The target is a cyclic nucleotide-binding domain-containing protein from Alphaproteobacteria, possibly a single domain of it.

Target sequence: MTLDDEIENLKRIPLFSAFEPAALQLLAFSLETRLLRANEVLFRCGEESDGGFVLILGSVGLLTNGEKNVSHVVRPWALIGEMALVAPSRRPVTARAVEPSTVLKITRSFFHQLLEQHPGTAAQVHEFFRKRLMNFARHAASGLAGA

Starting antibody Fv, numbered sequentially along each chain: VH: EVQLQQSGPELVQPGASVKISCKTSGYFFYSLYIHWVKQSHGKSLEWIGGIATLTGATSYKQSFKDKATLTVDKSSSTAYMELNSLTSEDSAVYYCATSGYLYWGQGTLVTVSA VL: DILLTQSPAILSVSPGERVSFSCRASQSVDFALHWFQQRINGSPRLLIEYINLSVSGIPSRFSGSGSGTDFTLTINSVESEDIADYYCQQTYDDVSTFGSGTKLEIK

The two are predicted to dock like this:
């Protein structure tokens, strides 16, 4: 897989779709590959986070109900644990490879350094997460009102 | 839309080899796992092995380890399975399928005749 | 290898009836149990993955349930297009295996 291939597929991910070309190139160049065996845990519910991941091969199950249920299967060119890119948090669910998988790790520290050097991209990232927070707040308020 | 197009039927003699192709389209080839599955007439499906297109890493069911060889060709977005030392026991329809078994090829009939 | 036993071998039902397919594993497969449809002269088609997760494009009349070693696929109102063989598959073990199949016939 070439760097150009990686960049083109990263652009398909909503968070990265509005990145400035220079920022996206640096992101793509700097990502660490991690191989996961089938059934290998990527992270457990309650663990401290240091970043997020991009799945590029295989499948990762997000587990609920004490790891008894698969609530969602993440497929290639999708983010896992993306809130951890912008803020420290404990993992809300366990993520486990359900087949041999490959992920690209993005540390929070690297992500923040990238944004510091690319203000236009930083603005887009802040707007992306602002919209997510606003949508969460509206759904929480709507659920209370509709109860 | 993801499509897997397999090569056509094969009629071969015992002891020969056959190489089945599985051409993919509609998805980024390097994000695929390709699984191969055997179905003998009137029988269930049997997993043969799989190949990670990104790394070329393979896995095989033990009974197929010396029978099947899985490879990929990036330039043509094609996965291959070669079956060697064919016997009548190898006569079957062979399928390729993607990661999670979401997409399947149309199958390739291999007939080994005496 | 993990053996998957499907019963019965043949189900014969009328249109609109509810039908259930059974799959029993020789050992626990956790949540890694999936269901496929195969029509005559067709390729297998994934219906349900990980016990009960719906697959995009599959009619809502198909559902899955079960745990550990005992699993069920259900069609809540059978249609004539559902005539096919049905297989369960486990992907818990490094070596994936399929069940023996159940043929669905419509009276």
């Amino acid at each position: 897989m070439t760097l150009d291939d990686e960049i083109e597929n990263l652009k398909r991910i909503p968070l990265f779709s509005a990145f400035e070309p220079a920022a996206l190139q640096l992101l793509a160049f700097s990502l660490e590959t991690r191989l996961l065996r089938a059934n290998e845990v990527l992270f457990r519910c309650g663990e401290e986070s240091d970043g997020g991941f991009v799945l590029i091969l295989g499948s990762v199950g997000l587990l609920t109900n004490g790891e008894k249920n698969v609530s969602h299967v993440v497929r290639p060119w999708a983010l896992i644990g993306e809130m951890a890119l912008v803020a420290p948090s404990r993992r809300p669910v366990t993520a486990r490879a359900v087949e041999p998988s490959t992920v690209l790790k993005i540390t929070r520290s690297f992500f923040h350094q990238l944004l510091e050097q690319h203000p236009g991209t930083a603005a887009q990232v802040h707007e992306f997460f602002r919209k997510r927070l606003m949508n969460f707040a509206r759904h929480a308020a709507s659920g209370l009102a509709g109860a | 839309e993801v499509q897997l197009q397999q090569s056509g039927p094969e009629l071969v003699q015992p002891g020969a080899s056959v190489k089945i192709s599985c051409k993919t389209s509609g998805y980024f080839f390097y994000s695929l796992y390709i699984h191969w599955v055997k179905q003998s007439h009137g029988k269930s499906l049997e997993w043969i092995g799989g190949i990670a297109t990104l790394t070329g890493a393979t896995s095989y069911k033990q009974s197929f380890k010396d029978k099947a060889t899985l490879t990929v060709d990036k330039s043509s977005s094609t996965a291959y399975m070669e079956l060697n030392s064919l016997t009548s026991e190898d006569s079957a329809v062979y399928y390729c399928a993607t990661s999670g078994y979401l997409y399947w090829g149309q199958g390739t009939l291999v007939t080994v005749s005496a | 290898d993990i053996l998957l036993t499907q019963s019965p071998a043949i189900l014969s039902v009328s249109p609109g009836e509810r039908v259930s397919f059974s799959c029993r594993a020789s050992q626990s497969v956790d949540f890694a149990l999936h269901w496929f449809q195969q029509r005559i002269n067709g390729s297998p088609r994934l219906l349900i993955e990980y016990i009960n997760l719906s697959v995009s494009g599959i009619p809502s009349r198909f559902s899955g349930s079960g745990s550990g070693t005992d699993f069920t696929l259900t069609i809540n109102s059978v249609e004539s297009e559902d005539i096919a063989d049905y297989y369960c598959q486990q992907t818990y073990d490094d070596v994936s295996t399929f069940g023996s199949g159940t043929k669905l016939e419509i009276k």

Every structure and binding outcome here comes from prediction, and nothing has been measured.

Problem: Does VH p.Ser31Ala + p.Gly100Asp with VL p.Glu49Met leave predicted binding unchanged from the baseline, the best design so far?

Solution: No, predicted binding drops sharply, and the starting design stays. In the baseline, VH Ser31 (CDR-H1) hydrogen-bonds to target Trp77 and the Ile56 backbone, while VL framework Glu49 forms a salt bridge with target Arg75. The swaps remove the hydroxyl and the charge, and put an acid in CDR-H3 near target Glu99. Any of these could hurt, but the mutant has no reliable pose to inspect.

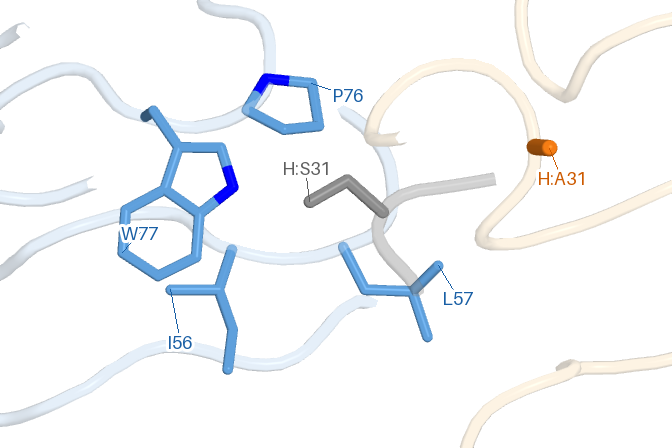
VH p.Ser31Ala laid onto the baseline pose near target Ile56, Pro76 and Trp77, with the old side chain gray, the new one orange and target residues blue. Here and below, any dashes link polar atoms that lie close in one sampled model; the discussion ignores those that don't recur across predictions.

Problem: How would predicted binding shift with VH p.Tyr27Phe + p.Phe28Gln + p.Gly100Tyr?

Solution: It would likely weaken, so the baseline stands. In CDR-H1, VH Phe28 lies against target Met1, Asp5, Asn9 and Trp77, whereas glutamine keeps only Asn9. VH Phe27 loses a faint contact with target Pro76. VH Tyr100 reaches target Arg75, but VH Leu102 leaves it. Losing the broad ring at VH 28 is one plausible cost.

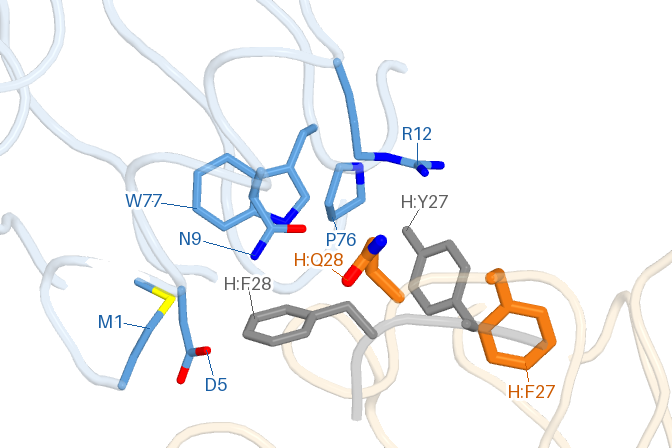
VH p.Phe28Gln + p.Tyr27Phe near target Met1, Asp5, Asn9, Pro76 and Trp77.

Problem: Is VH p.Tyr30Thr + p.Gly100His with VL p.Asn52Thr predicted to retain less affinity than the baseline?

Solution: Yes, it is expected to retain less and is set aside. Beforehand, VH Tyr30 (CDR-H1) rests on target Met1, VH Gly100 grazes target Glu99, and VL Asn52 (CDR-L2) has no stable partner. Threonine may be too short for Met1, or histidine may fit poorly, but the mutant's placement is too uncertain to tell.

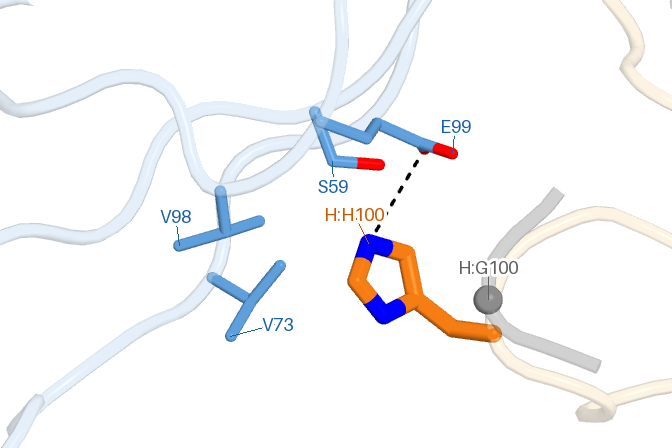
VH p.Gly100His near target Ser59, Val73, Val98 and Glu99.

Problem: VH p.Tyr33His with VL p.Asp30Pro + p.Tyr50Ala would impair modelled recognition. True?

Solution: True, modelled recognition suffers badly, and the baseline stays. VH Tyr33 (CDR-H1) originally touches target Leu57, VL Asp30 (CDR-L1) pairs with target Arg96, and VL Tyr50 (CDR-L2) covers target Val70, Val73 and Val98. Shrinking both tyrosines and removing the acid plausibly costs hydrophobic cover and charge pairing together. No dependable pose emerges.

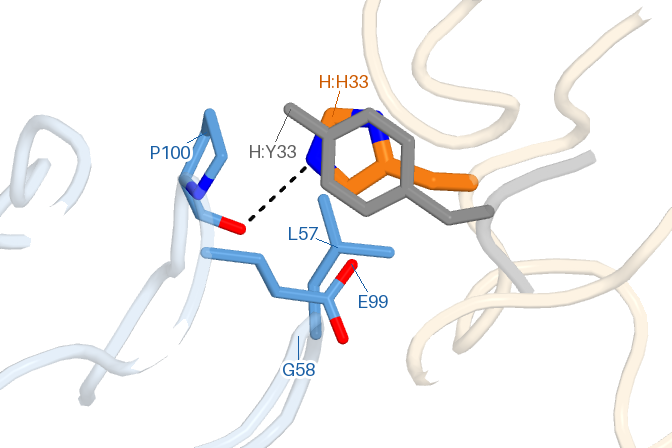
VH p.Tyr33His near target Leu57, Glu99 and Pro100.

Problem: Does VH p.Phe28Trp with VL p.Phe31Tyr + p.Tyr50Glu leave predicted binding unchanged?

Solution: Yes, it is predicted to be about the same, and the baseline is kept. VH Trp28 preserves the phenylalanine's contacts. VL Tyr31 (CDR-L1) keeps target Leu63 but loses Val70, and VL Glu50 gives up most of the valine patch. New hydrogen bonds, from VH Ser31 to target Gly58 and VH His35 to target Glu99, may compensate.

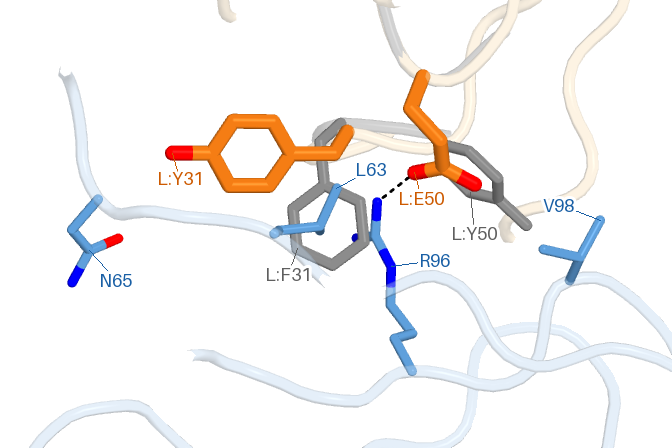
VL p.Phe31Tyr + p.Tyr50Glu near target Leu63, Arg96 and Val98, with the old binder laid onto the new pose.

Problem: How would predicted binding shift with VH p.Tyr30Leu + p.Thr55Tyr + p.Ala57Glu?

Solution: It would probably strengthen, and this mutant becomes the baseline. VH Leu30 keeps the hydrophobic contact with target Met1. In CDR-H2, neither old residue has a lasting partner, but VH Tyr55 now lies against target Leu35 and VH Glu57 brushes it. Elsewhere, VH Ala52 gains target Leu57, VH Leu54 gains target Met1, and VH His35 hydrogen-bonds to target Glu99. Wider nonpolar coverage probably helps, though no swap is tested alone.

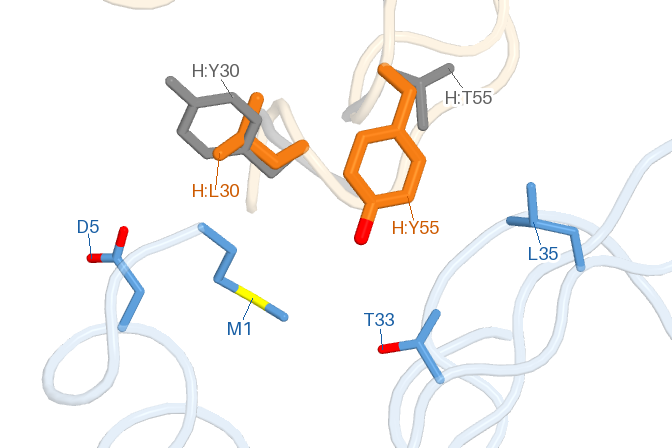
VH p.Tyr30Leu + p.Thr55Tyr near target Met1, Asp5, Thr33 and Leu35.

Problem: Is VL p.Tyr50Val + p.Tyr92Thr predicted to retain less affinity than the baseline?

Solution: Yes, expected affinity is lower, so neither swap is kept. VL Val50 still meets the same target valines, but VL Thr92 (CDR-L3) loses the backbone hydrogen bond to target Asn39. The pose shifts, and VH Ser31 loses target Ile56 and Pro76. Smaller VL side chains may let the Fv settle differently, disturbing distant contacts.

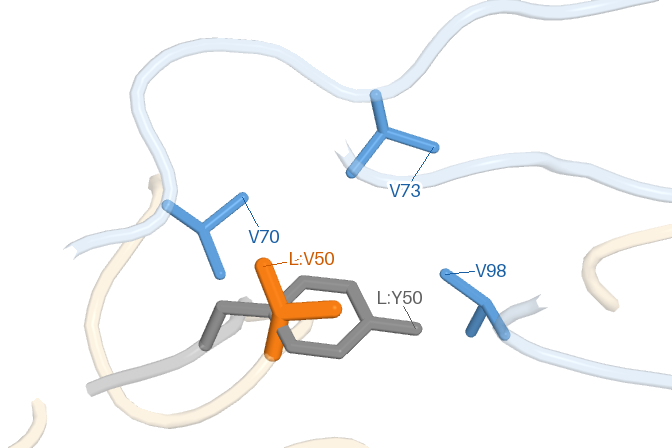
VL p.Tyr50Val near target Val70, Val73 and Val98.

Problem: VH p.Ser31Tyr + p.Thr53Met with VL p.Tyr50Met would impair modelled recognition. True?

Solution: True, the modelled loss is large, and the baseline holds. Tyrosine is probably too bulky to reproduce VH Ser31's hydrogen bonds. VH Thr53 (CDR-H2), which only skims target Leu57, also grows, and VL 50 loses the ring covering the target valines. Without a trustworthy pose, these effects cannot be separated.

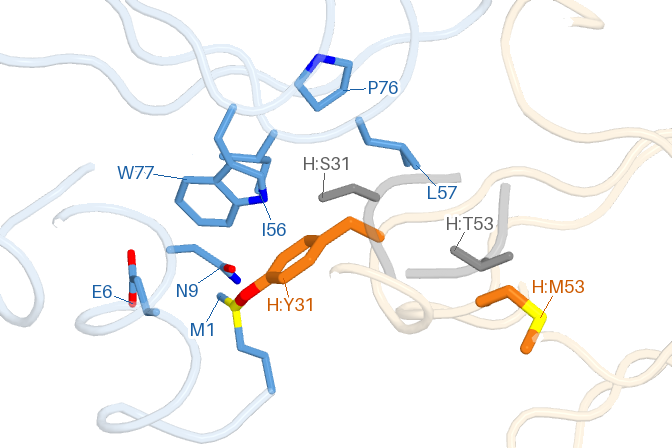
VH p.Ser31Tyr + p.Thr53Met near target Met1, Ile56, Leu57, Pro76 and Trp77.

Problem: Does VH p.Ser99Ile with VL p.Tyr92Asp leave predicted binding unchanged?

Solution: No, predicted binding goes up, and both swaps enter the baseline. VH Ser99 (CDR-H3) makes only glancing contacts, whereas isoleucine settles against target Arg75, whose long side chain offers nonpolar surface. VL Asp92 keeps the backbone hydrogen bond to target Asn39 and adds a salt bridge with target Arg96. Either gain could contribute.

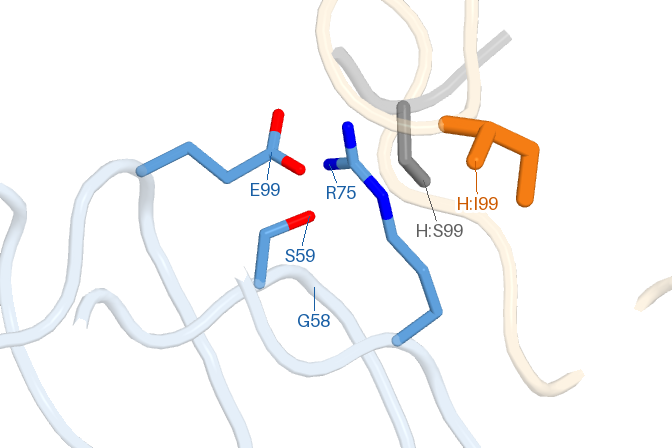
VH p.Ser99Ile near target Gly58, Ser59, Arg75 and Glu99.

Problem: How would predicted binding shift with VH p.Phe28Leu and VL p.Tyr50Trp?

Solution: It would likely weaken greatly, leaving the baseline in place. VH Leu28 keeps target Trp77 but loses Met1, Asp5 and Asn9. VL Trp50 touches the same target valines as tyrosine. This suggests that hydrophobicity without a ring is insufficient at VH 28, although the bulkier tryptophan may share the blame.

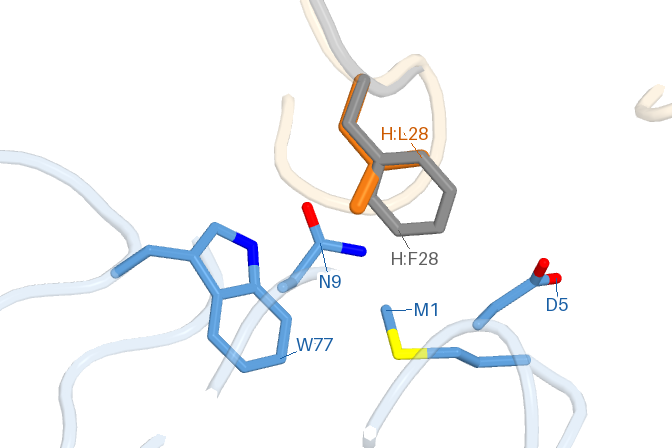
VH p.Phe28Leu near target Met1, Asp5, Asn9 and Trp77.

Problem: Is VH p.Phe28Tyr + p.Tyr33Phe + p.Thr53Ile predicted to retain less affinity than the baseline?

Solution: Yes, it is computed to hold less and is dropped. VH Tyr28 preserves its contacts and adds a hydrogen bond to target Asp5. However, VH Phe33 keeps target Pro100 while losing Leu57 and Glu99, and VH Gly100 loses its backbone hydrogen bond to target Glu99. VH Ile53, like threonine, only skims target Leu57. The losses may outweigh the new bond.

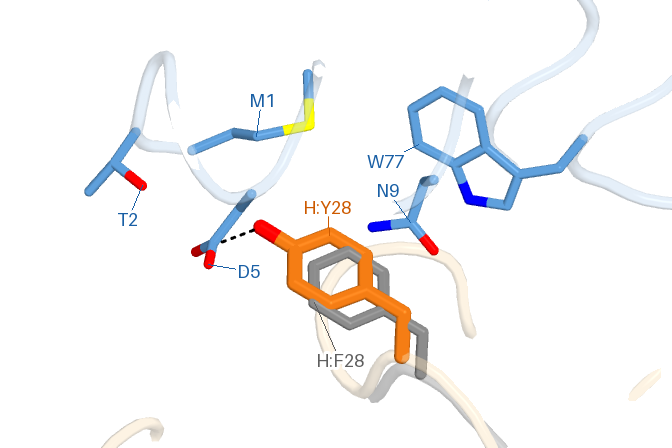
VH p.Phe28Tyr near target Met1, Asp5, Asn9 and Trp77.

Problem: VH p.Thr53Leu with VL p.Tyr50Glu would impair modelled recognition. True?

Solution: True, modelled recognition falls steeply, and the baseline remains. The mutant cannot be placed reliably. Glutamate seems ill suited to the target valines under VL Tyr50, yet an earlier mutant tolerated it. The different background may matter, or leucine may fit badly where VH Thr53 just reaches target Leu57.

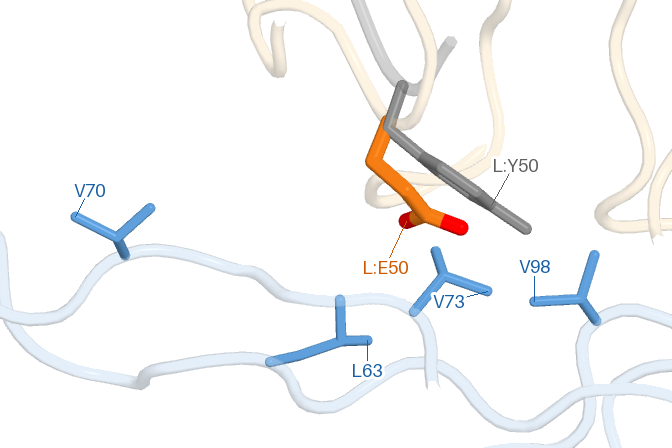
VL p.Tyr50Glu near target Leu63, Val70, Val73 and Val98.

Problem: Does VH p.Tyr27Met + p.Ser31Met with VL p.Asp92Asn leave predicted binding unchanged?

Solution: No, predicted binding goes down, so the baseline stays. VH Met27 loses target Pro76. VH Met31 touches target Pro76 and Trp77 and keeps the backbone bond to Gly58, but lacks serine's hydrogen bonds to Ile56 and Trp77. Neutral VL Asn92 holds target Asn39 but loses the Arg96 salt bridge. These polar losses plausibly matter.

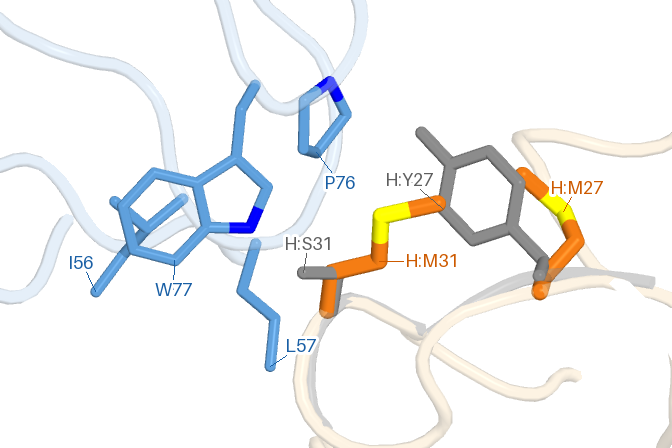
VH p.Ser31Met + p.Tyr27Met near target Ile56, Pro76 and Trp77.

Problem: How would predicted binding shift with VH p.Ile99Leu + p.Gly100Asn and VL p.Ile51Thr?

Solution: It would probably strengthen, making this the new baseline. VH Leu99 trades packing on target Arg75 for a backbone hydrogen bond to it and contact with Pro76. VH Asn100 keeps glycine's backbone bond to target Glu99 and adds packing against Val98 and Glu99. In CDR-L2, previously unengaged VL 51 now grazes target Asn69, and VL Tyr50 gains a backbone hydrogen bond there. These gains may offset VL Phe31 leaving target Leu63 and Val70.

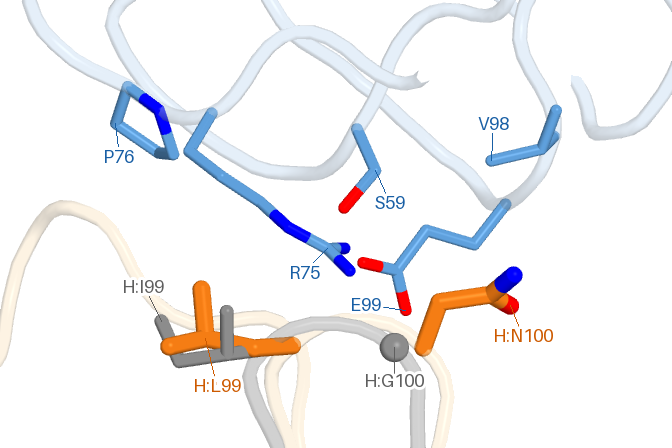
VH p.Gly100Asn + p.Ile99Leu near target Arg75, Pro76, Val98 and Glu99.

Problem: Is VH p.Tyr33Trp with VL p.Leu53Val predicted to retain less affinity than the baseline?

Solution: Yes, expected affinity falls, and the swaps are discarded. VH Trp33 extends from target Pro100 to Leu57 and Glu99 and hydrogen-bonds to the Pro100 backbone. In CDR-L2, VL Val53 trades target Ser71 for Val70. Yet the hydrogen bonds from VH Ser31 to target Gly58 and VH His35 to target Glu99 disappear. The larger ring may gain contacts at its neighbours' expense.

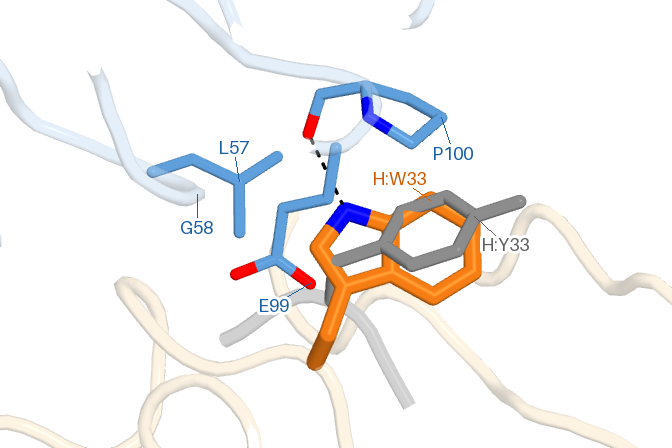
VH p.Tyr33Trp near target Leu57, Gly58, Glu99 and Pro100.

The best design carries VH p.Tyr30Leu + p.Thr55Tyr + p.Ala57Glu + p.Ser99Leu + p.Gly100Asn and VL p.Ile51Thr + p.Tyr92Asp. It is predicted to bind far better than the start, with a confidently modelled interface.

Final sequence: VH: EVQLQQSGPELVQPGASVKISCKTSGYFFLSLYIHWVKQSHGKSLEWIGGIATLYGETSYKQSFKDKATLTVDKSSSTAYMELNSLTSEDSAVYYCATLNYLYWGQGTLVTVSA VL: DILLTQSPAILSVSPGERVSFSCRASQSVDFALHWFQQRINGSPRLLIEYTNLSVSGIPSRFSGSGSGTDFTLTINSVESEDIADYYCQQTDDDVSTFGSGTKLEIK

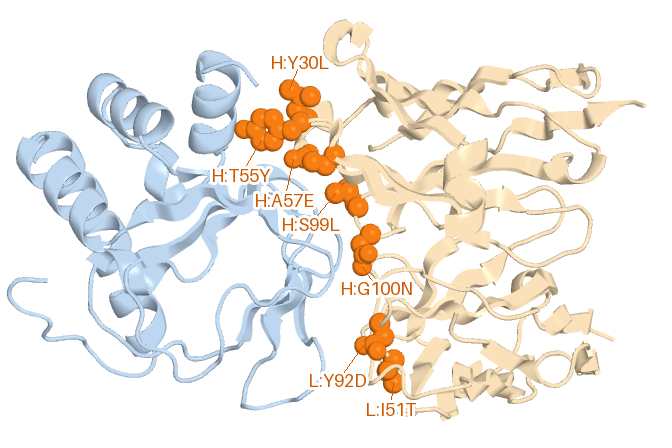
The whole final complex, with the target pale blue, the binder pale orange and side chains that differ from the start as orange spheres.

Although every mutant combines swaps, the predictions favor a recognizable pattern. In CDR-H1, they favor an aromatic VH 28 against target Met1, Asp5 and Asn9, a small hydroxyl-bearing VH Ser31 for target Ile56 and Trp77, and VH Tyr33 and His35 beside target Pro100 and Glu99. Nonpolar surfaces at VH 30, 54 and 55 suit target Met1 and Leu35. In CDR-H3, VH Leu99 and neutral Asn100 combine packing with backbone hydrogen bonds to target Arg75 and Glu99.

On VL, the predictions favor Tyr50 over target Val70 and Val98, and Asp92 with its backbone bond to target Asn39, though its Arg96 salt bridge is not evident in the final model. They argue against removing the ring at VH 28, replacing VH Ser31 or Tyr33, enlarging VH Thr53, and putting an acid or ring at VH 100. Added contacts appear most useful when the existing hydrogen bonds survive.